Scientist: The target is a Fido domain-containing protein from Nitrosotalea, possibly just one domain of it, and the binder is a nanobody.

Target sequence: MPINHTMYKKVEAMQIRYLEKSLVIELNKKIIVEWNERHPELPEYISESGSGLDEVLSIVEKTGNDEVDHKDKIIVKAAHLLGGIPWAQSFSGANKRTAILSTTIFLRRNGLSIKFPPEEQRELRQLLFKIQEERGGLQTEIIDRLILYIRKNTKPL

Starting nanobody: QVQLVESGGGLVQTGGSLRLSCAASGRAFLLFGMGWFRQAPGKEREFVSSINFYTEEIFYANSVKGRFTISRDNAKNTVYLQMNSLKAEDTAVYYCAAVKSFEADYEDPSSYSYWGQGTQVTVSS

Folding the sequences together gives this model.
């Protein structure tokens, strides 16, 4: 069965666009610089490394590939990015804020928009706090809840 | 603080082309995106085109789609506006602007924190 130009473009459009490590590190720096400008009496340190970030990004690439629907592949990967950054404590500060911004960008690069309703932000913060305190591998229970949160709050661009 | 400097404006005939450049300096690492606006005499400033540096999303006003192309030099803090098939109604002062917030509306001028001085584009018959 020959693949024509239209079928090739559909396959290319379904390629998942991942974030590079350097982009996530840059986002963390921007968040901390903004914080330090607002709170010079309580500065946060900018670490030069995204410690554990390579592992998180590797997990993101490997997870979700068995999902039938392309959107679900992206949502599962997004949940691992959102939970993985605070779990690994990749940065000296702003891990949760960096995770939220990185996940928002990842979703948009892959055709999805996410909103963080104020009434649900407490639940999200509690999940990210809990996964940050895990000792060992990523807890599937928390990731499953993040998947549900993302699925509920995303729509196509 | 960020400074924006436009260049590339000038006089061109209908159907012609121009390429505008906007260079960002200072604390340009703070920017999430850049865009172009224009203002003709007696008219309000209007959106032309913009780009989000991190999502890579590009936006165009309906009046310029297919004729104008925005692009970015990844190695520099510079964006370009390639303007083809120019019309008399494209005559305006073109302003470069930059966004400091990711959650901005990239078509809304109130979302832009920094503005250039403007460069004149004049399209004559």
């Amino acid at each position: 069965m020959p693949i024509n130009h239209t079928m090739y473009k559909k396959v290319e459009a379904m390629q998942i666009r991942y974030l590079e490590k350097s982009l996530v590190i840059e986002l963390n720096k921007k968040i901390i610089v903004e914080w330090n400008e607002r709170h010079p009496e309580l500065p946060e340190y900018i670490s030069e490394s995204g410690s554990g970030l390579d592992e998180v990004l590797s997990i993101v690439e490997k997870t979700g590939n068995d999902e039938v629907d392309h959107k679900d592949k992206i949502i599962v990967k997004a949940a691992h990015l959102l939970g993985g950054i605070p779990w690994a404590q990749s940065f000296s500060g702003a891990n949760k804020r960096t995770a939220i911004l990185s996940t928002t960008i990842f979703l948009r690069r892959n055709g999805l928009s996410i909103k963080f309703p104020p009434e649900e932000q407490r639940e999200l913060r509690q999940l990210l706090f809990k996964i940050q305190e895990e000792r060992g591998g990523l807890q599937t229970e928390i990731i499953d809840r993040l998947i549900l949160y993302i699925r509920k709050n995303t729509k196509p661009l | 603080q960020v400074q924006l400097v436009e260049s590339g404006g000038g006089l061109v005939q209908t159907g012609g082309s121009l390429r505008l450049s906007c260079a960002a300096s200072g604390r340009a690492f703070l920017l999430f995106g850049m865009g172009w606006f224009r203002q003709a005499p007696g008219k309000e400033r209007e959106f032309v085109s913009s780009i989000n540096f991190y999502t890579e999303e590009i936006f165009y006003a309906n009046s310029v789609k297919g004729r104008f192309t925005i692009s970015r030099d990844n190695a520099k803090n510079t964006v370009y506006l390639q303007m083809n098939s120019l019309k008399a109604e494209d005559t305006a002062v073109y302003y470069c602007a930059a966004v400091k917030s990711f959650e901005a509306d990239y078509e809304d001028p109130s979302s832009y924190s920094y503005w250039g001085q403007g460069t004149q584009v004049t399209v004559s018959s």

What is the site like?

Colleague: It is mostly helical, mixing hydrophobic and charged side chains. Numbering is sequential along each chain, rather than an antibody scheme. All structures and changes in binding are computed, with no measurement to confirm them.

Scientist: Each candidate mutates the parent, the best nanobody so far. What does Tyr54Phe do in CDR2?

Colleague: It is predicted to diminish binding. The ring still lies against the target's Leu23, Leu27, Lys30 and Ile105, but without the hydroxyl it loses its hydrogen bond to Glu26, the likely cost. The parent stays.

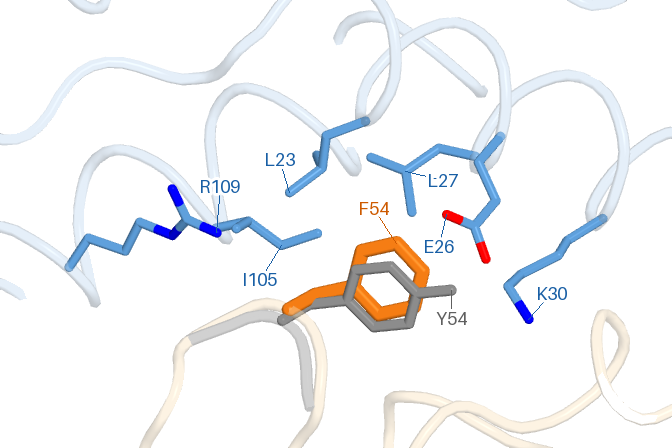
Tyr54Phe near target Leu23, Glu26 and Ile105, with the old side chain gray, the new one orange and target residues blue. These views use one predicted model apiece and draw its polar contacts as dashes; the text counts only contacts that most of the models share.

Scientist: And Phe32Tyr, in CDR1?

Colleague: This candidate is predicted to bind better and becomes the parent. The ring keeps touching the target's Lys30 and trades contact with Leu101 for a hydrogen bond to Glu34, which may explain the gain.

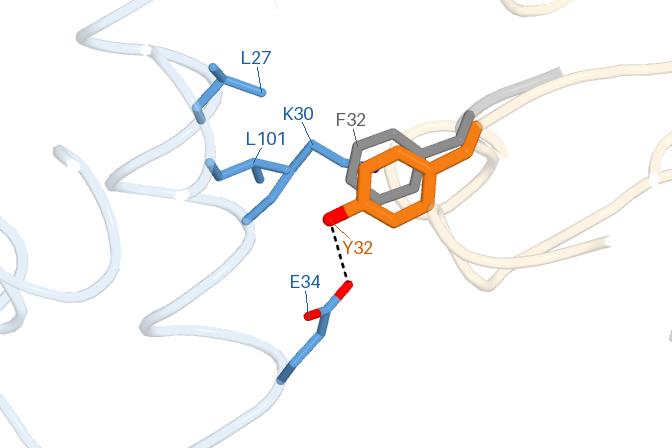
Phe32Tyr with target Lys30, Glu34 and Leu101.

Scientist: What about Leu31Asp/Glu57Tyr/Phe102Gln?

Colleague: It is expected to be a much weaker binder and is dropped. No reliable placement emerges. The mutations remove a salt bridge to the target's Arg108 and a ring covering Leu101, Thr104 and Ile105, but their effects cannot be separated.

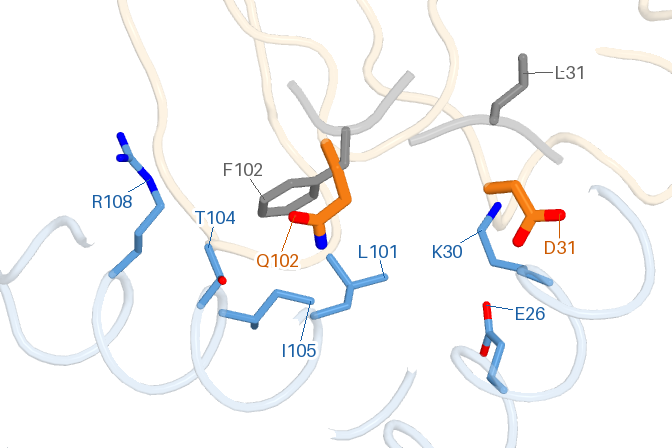
Phe102Gln and Leu31Asp overlaid on the parent's pose, near target Lys30, Leu101 and Ile105.

Scientist: How does Glu57Val fare in CDR2?

Colleague: It is predicted to bind worse. Valine cannot form the salt bridge to the target's Arg108. The binder's Glu103 and Phe102 engage that arginine instead, apparently without making up the loss, so Glu57 stays.

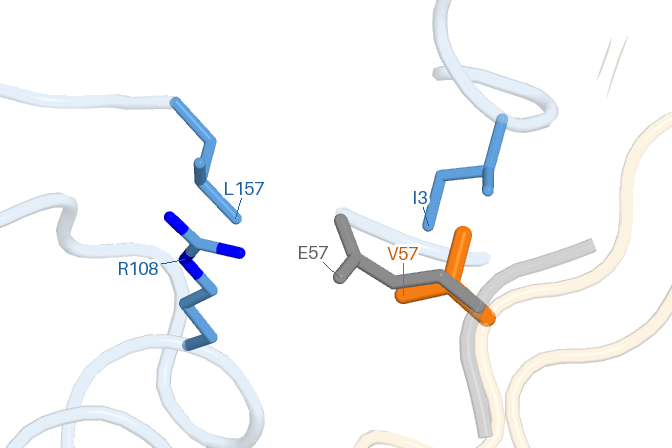
Glu57Val with target Arg108 and Leu157.

Scientist: What happens with Tyr54Met?

Colleague: We expect a weaker binder, so tyrosine remains. Methionine preserves the hydrophobic contacts but, like phenylalanine, lacks the hydrogen bond to the target's Glu26. The binder's Leu30 and Tyr32 lose hydrogen bonds too.

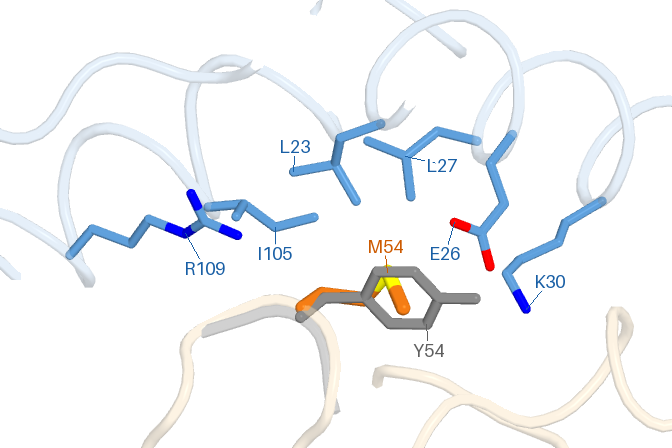
Tyr54Met with target Leu23, Glu26, Leu27 and Ile105.

Scientist: And Glu103Trp/Glu107Arg, in CDR3?

Colleague: The pair is predicted to boost binding and is carried forward. Neither glutamate had a lasting contact, whereas Trp103 rests against the target's Thr104 and Phe116. Arg107 makes no persistent contact, so the large indole is the likelier contributor, though the charge change could matter.

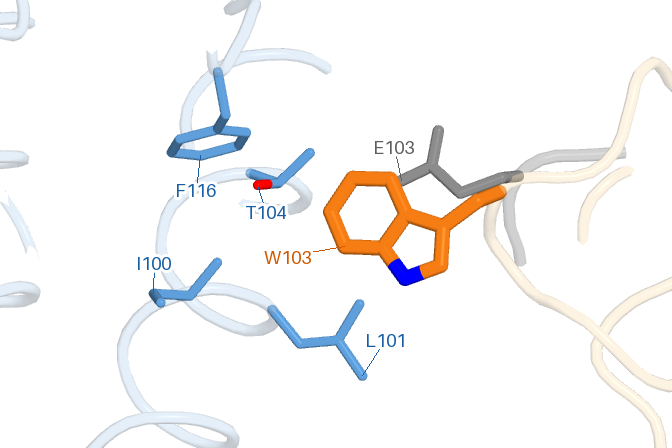
Glu103Trp with target Thr104 and Phe116.

Scientist: What of Tyr32Gly/Tyr54Trp?

Colleague: It is predicted to bind far worse, with no trustworthy pose, and both tyrosines stay. Glycine removes a ring beside the target's Lys30 and Glu34, while tryptophan lacks the hydroxyl that reached Glu26 and may crowd the site. Either could be responsible.

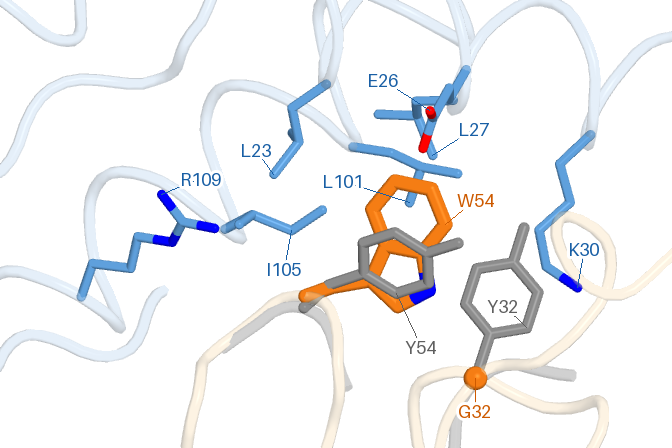
Tyr54Trp and Tyr32Gly with target Glu26, Lys30 and Ile105.

Scientist: How about Arg27Lys/Leu31Val/Phe102Arg?

Colleague: These are predicted to diminish binding sharply and are discarded. Lys27 retains the salt bridge to the target's Glu37, and Val31 the backbone hydrogen bond to Lys30. Arg102 pairs with Glu34 but abandons Thor104 and Ile105, making it a suspect, though this candidate cannot isolate it.

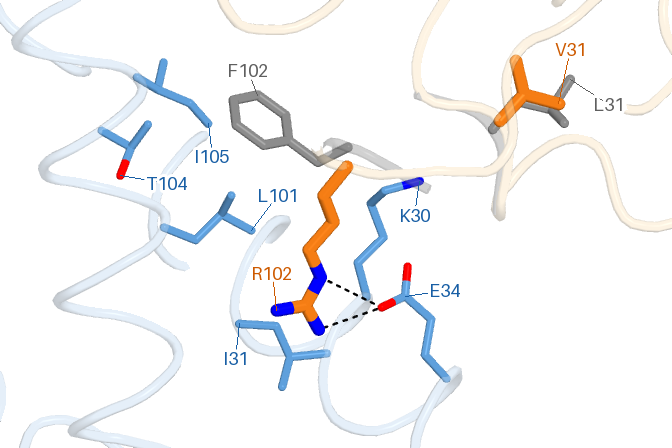
Phe102Arg and Leu31Val with target Lys30, Glu34, Leu101 and Ile105.

Scientist: What does Ala28Thr/Glu56Trp/Lys100Arg do?

Colleague: It is expected to be a stronger binder and becomes the parent. Trp56 gives up salt bridges to the target's Arg17 and Arg109 and leans against Arg109 instead. Lys100 only grazed Glu34 and Glu37, whereas Arg100 forms a salt bridge with Glu37. Thr28, like alanine, makes no stable contact, and the binder's Trp103 now also reaches the target's Leu101. No single mutation can be credited.

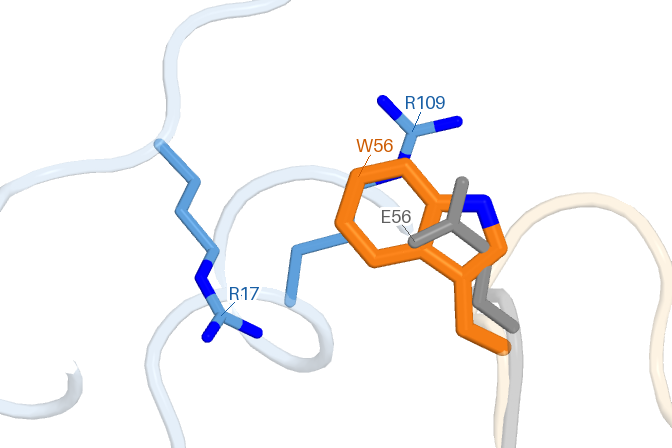
Glu56Trp with target Arg17 and Arg109.

Scientist: And Tyr32Arg?

Colleague: It is predicted to bind much worse, so Tyr32 stays. The tyrosine lay along the target's Lys30, and with arginine the complex has no dependable pose. Replacing a ring with a positive charge beside that lysine is plausibly unfavorable.

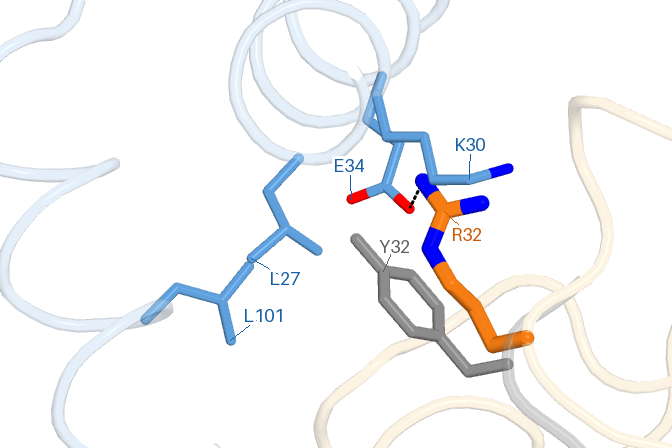
Tyr32Arg with target Lys30 and Glu34.

Scientist: What about Leu31Arg, in CDR1?

Colleague: We expect a far weaker binder and keep leucine. The backbone hydrogen bond to the target's Lys30 survives, and the binder's Phe29 even gains contact with Val33, so the contacts don't explain this result.

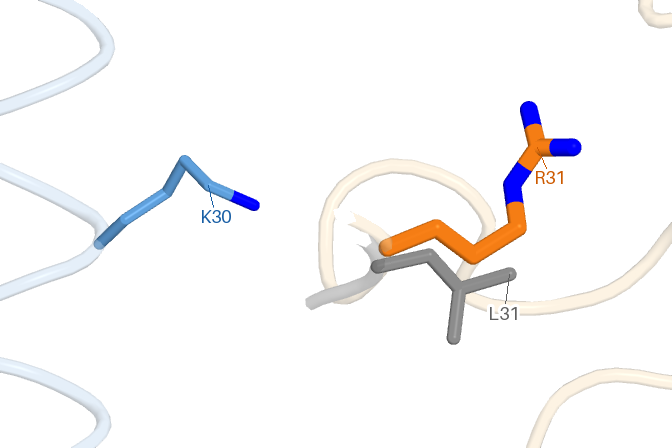
Leu31Arg with target Lys30.

Scientist: How does Phe102His fare?

Colleague: It is predicted to diminish binding and is not kept. Histidine still meets the target's Leu101 and Ile105 but loses Thr104. A smaller, more polar ring probably suits this largely hydrophobic patch less well.

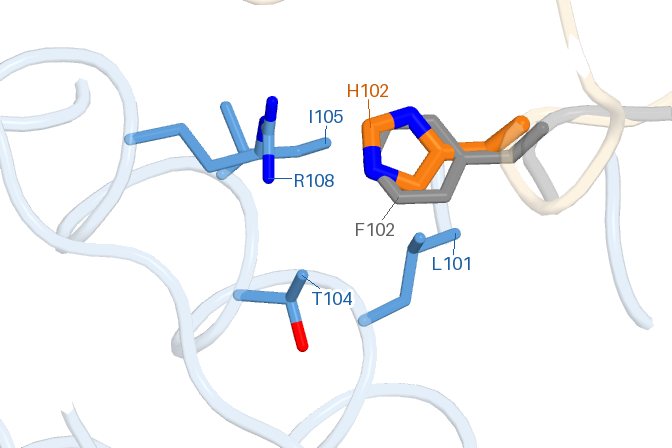
Phe102His with target Leu101, Thr104 and Ile105.

Scientist: And Arg27Leu/Phe29Tyr/Tyr32Asp?

Colleague: This candidate is predicted to bind far worse, leaving the parent unchanged. Asp32 gains a salt bridge to the target's Lys30, and Arg100 a backbone hydrogen bond to it. However, Leu27 loses arginine's faint contacts, Tyr29 only brushes the target, and the binder's Leu31 and Tyr54 lose hydrogen bonds. The new charge pair apparently cannot offset that wider disruption.

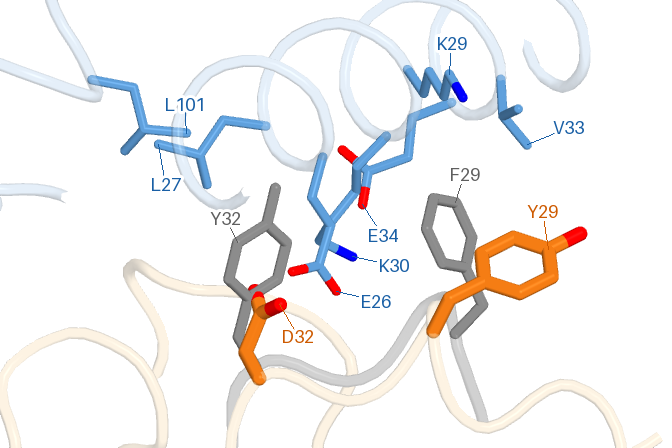
Phe29Tyr and Tyr32Asp with target Glu26, Lys29 and Lys30.

Scientist: What happens with Tyr32Phe/Trp103Asp?

Colleague: It is expected to be a weaker binder and is set aside. Phe32 touches the target's Lys30 and regains Leu101. Asp103 leaves the surface that tryptophan covered, made of Ile100, Leu101, Thr104 and Phe116. That loss may matter, but phenylalanine was already less favored at position 32, so both could contribute.

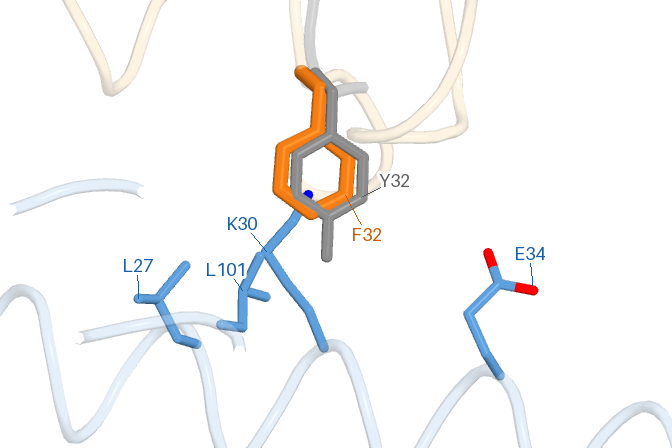
Tyr32Phe with target Lys30, Glu34 and Leu101.

Scientist: What of Phe29Tyr/Leu30Ile/Arg100Leu?

Colleague: Together they are predicted to diminish binding, so the parent stands. Tyr29 keeps its backbone hydrogen bond but no longer nestles against the target's Lys29 and Lys30. Ile30 trades contact with Val33 for a backbone hydrogen bond to Lys30, and uncharged Leu100 forfeits the Glu37 salt bridge. Any of these could contribute.

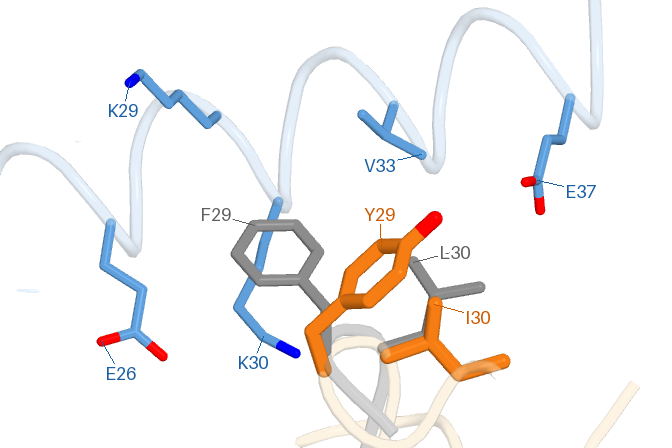
Phe29Tyr and Leu30Ile with target Lys29, Lys30 and Val33.

Scientist: How about Leu30Gln/Glu57Leu?

Colleague: It is predicted to bind much worse and is dropped. Its placement is uncertain, but the mutations remove a hydrophobic partner for the target's Val33 and the acid paired with Arg108. The second loss echoes Glu57Val, though neither is isolated here.

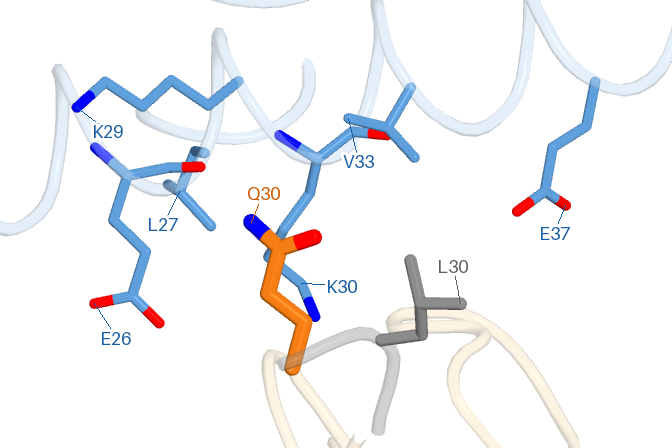
Leu30Gln overlaid on the parent's pose, near target Lys30 and Val33.

Scientist: And Phe102Arg by itself?

Colleague: It is predicted to diminish binding greatly, so phenylalanine stays. Arginine again pairs with the target's Glu34 and keeps Leu101 while leaving Thr104 and Ile105. The binder's Trp103 also loses the target's Ile100 and Phe116. A salt bridge seems a poor exchange for this hydrophobic contact, which may also explain the earlier candidate containing Arg102.

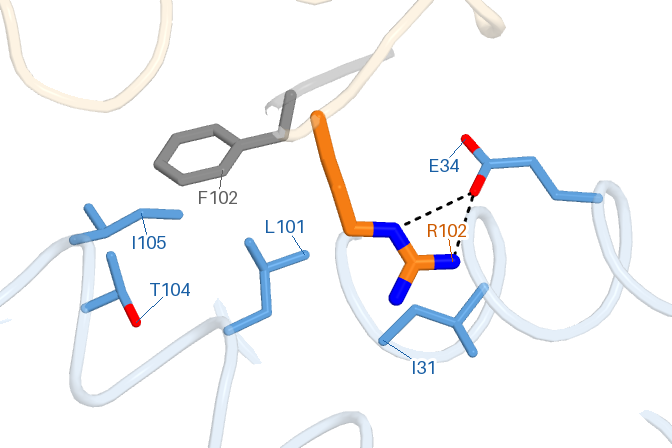
Phe102Arg with target Glu34, Leu101, Thr104 and Ile105.

Scientist: What does Phe29Gln/Thr55Ile do?

Colleague: We expect a much weaker binder, and neither mutation is kept. Gln29 retains the backbone hydrogen bond but loses the ring's contacts with the target's Lys29 and Lys30. Ile55 touches Ile105 and Arg108 as threonine did, while the binder's Glu57 lies less closely against Arg108. Losing the ring is a plausible cause, but it isn't isolated.

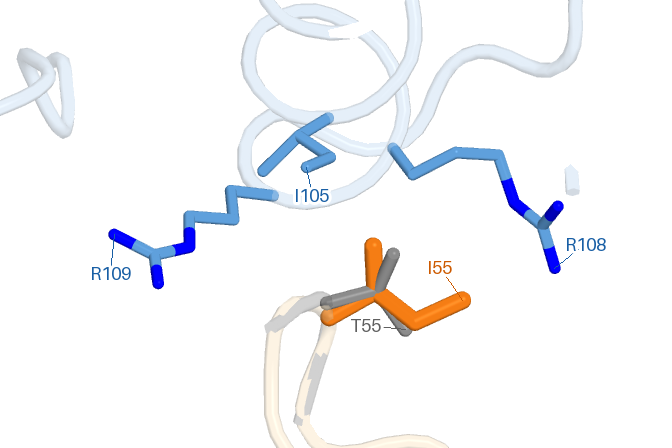
Thr55Ile with target Ile105, Arg108 and Arg109.

Scientist: Which design is best overall?

Colleague: The one carrying Ala28Thr/Phe32Tyr/Glu56Trp/Lys100Arg/Glu103Trp/Glu107Arg. It is predicted to bind far better than the start, with a confidently modelled interface.

Its sequence: QVQLVESGGGLVQTGGSLRLSCAASGRTFLLYGMGWFRQAPGKEREFVSSINFYTWEIFYANSVKGRFTISRDNAKNTVYLQMNSLKAEDTAVYYCAAVRSFWADYRDPSSYSYWGQGTQVTVSS

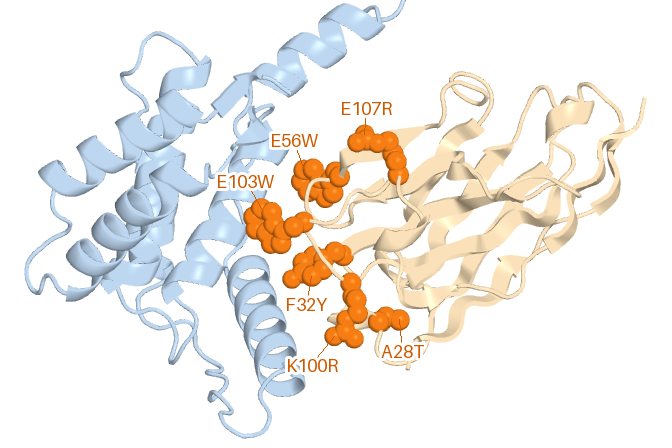
The final complex, with the target pale blue, the binder pale orange and side chains that differ from the start as orange spheres.

Scientist: What does this target want from a binder?

Colleague: The predictions favor aromatic rings over its hydrophobic surface, supported by well-placed polar contacts. The binder's Phe102 covers the target's Leu101, Thr104 and Ile105, and Trp103 extends that coverage to Phe116. Tyr54 supplies both a ring and a hydroxyl for the target's Glu26, and position 57 favors an acid facing Arg108.

In CDR1, backbone hydrogen bonds hold the target's Lys30, flanked by the binder's Phe29 and Tyr32, while Leu30 meets Val33. Tyrosine is favored at position 32, although its hydrogen bond to Glu34 does not persist in the final model. The binder's Trp56 against the target's Arg109 and its Arg100 paired with Glu37 are supported only as part of a combination.

The predictions argue against histidine or arginine at binder position 102, arginine at 31 or 32, and losing either the Tyr54 hydroxyl or the Glu57 charge.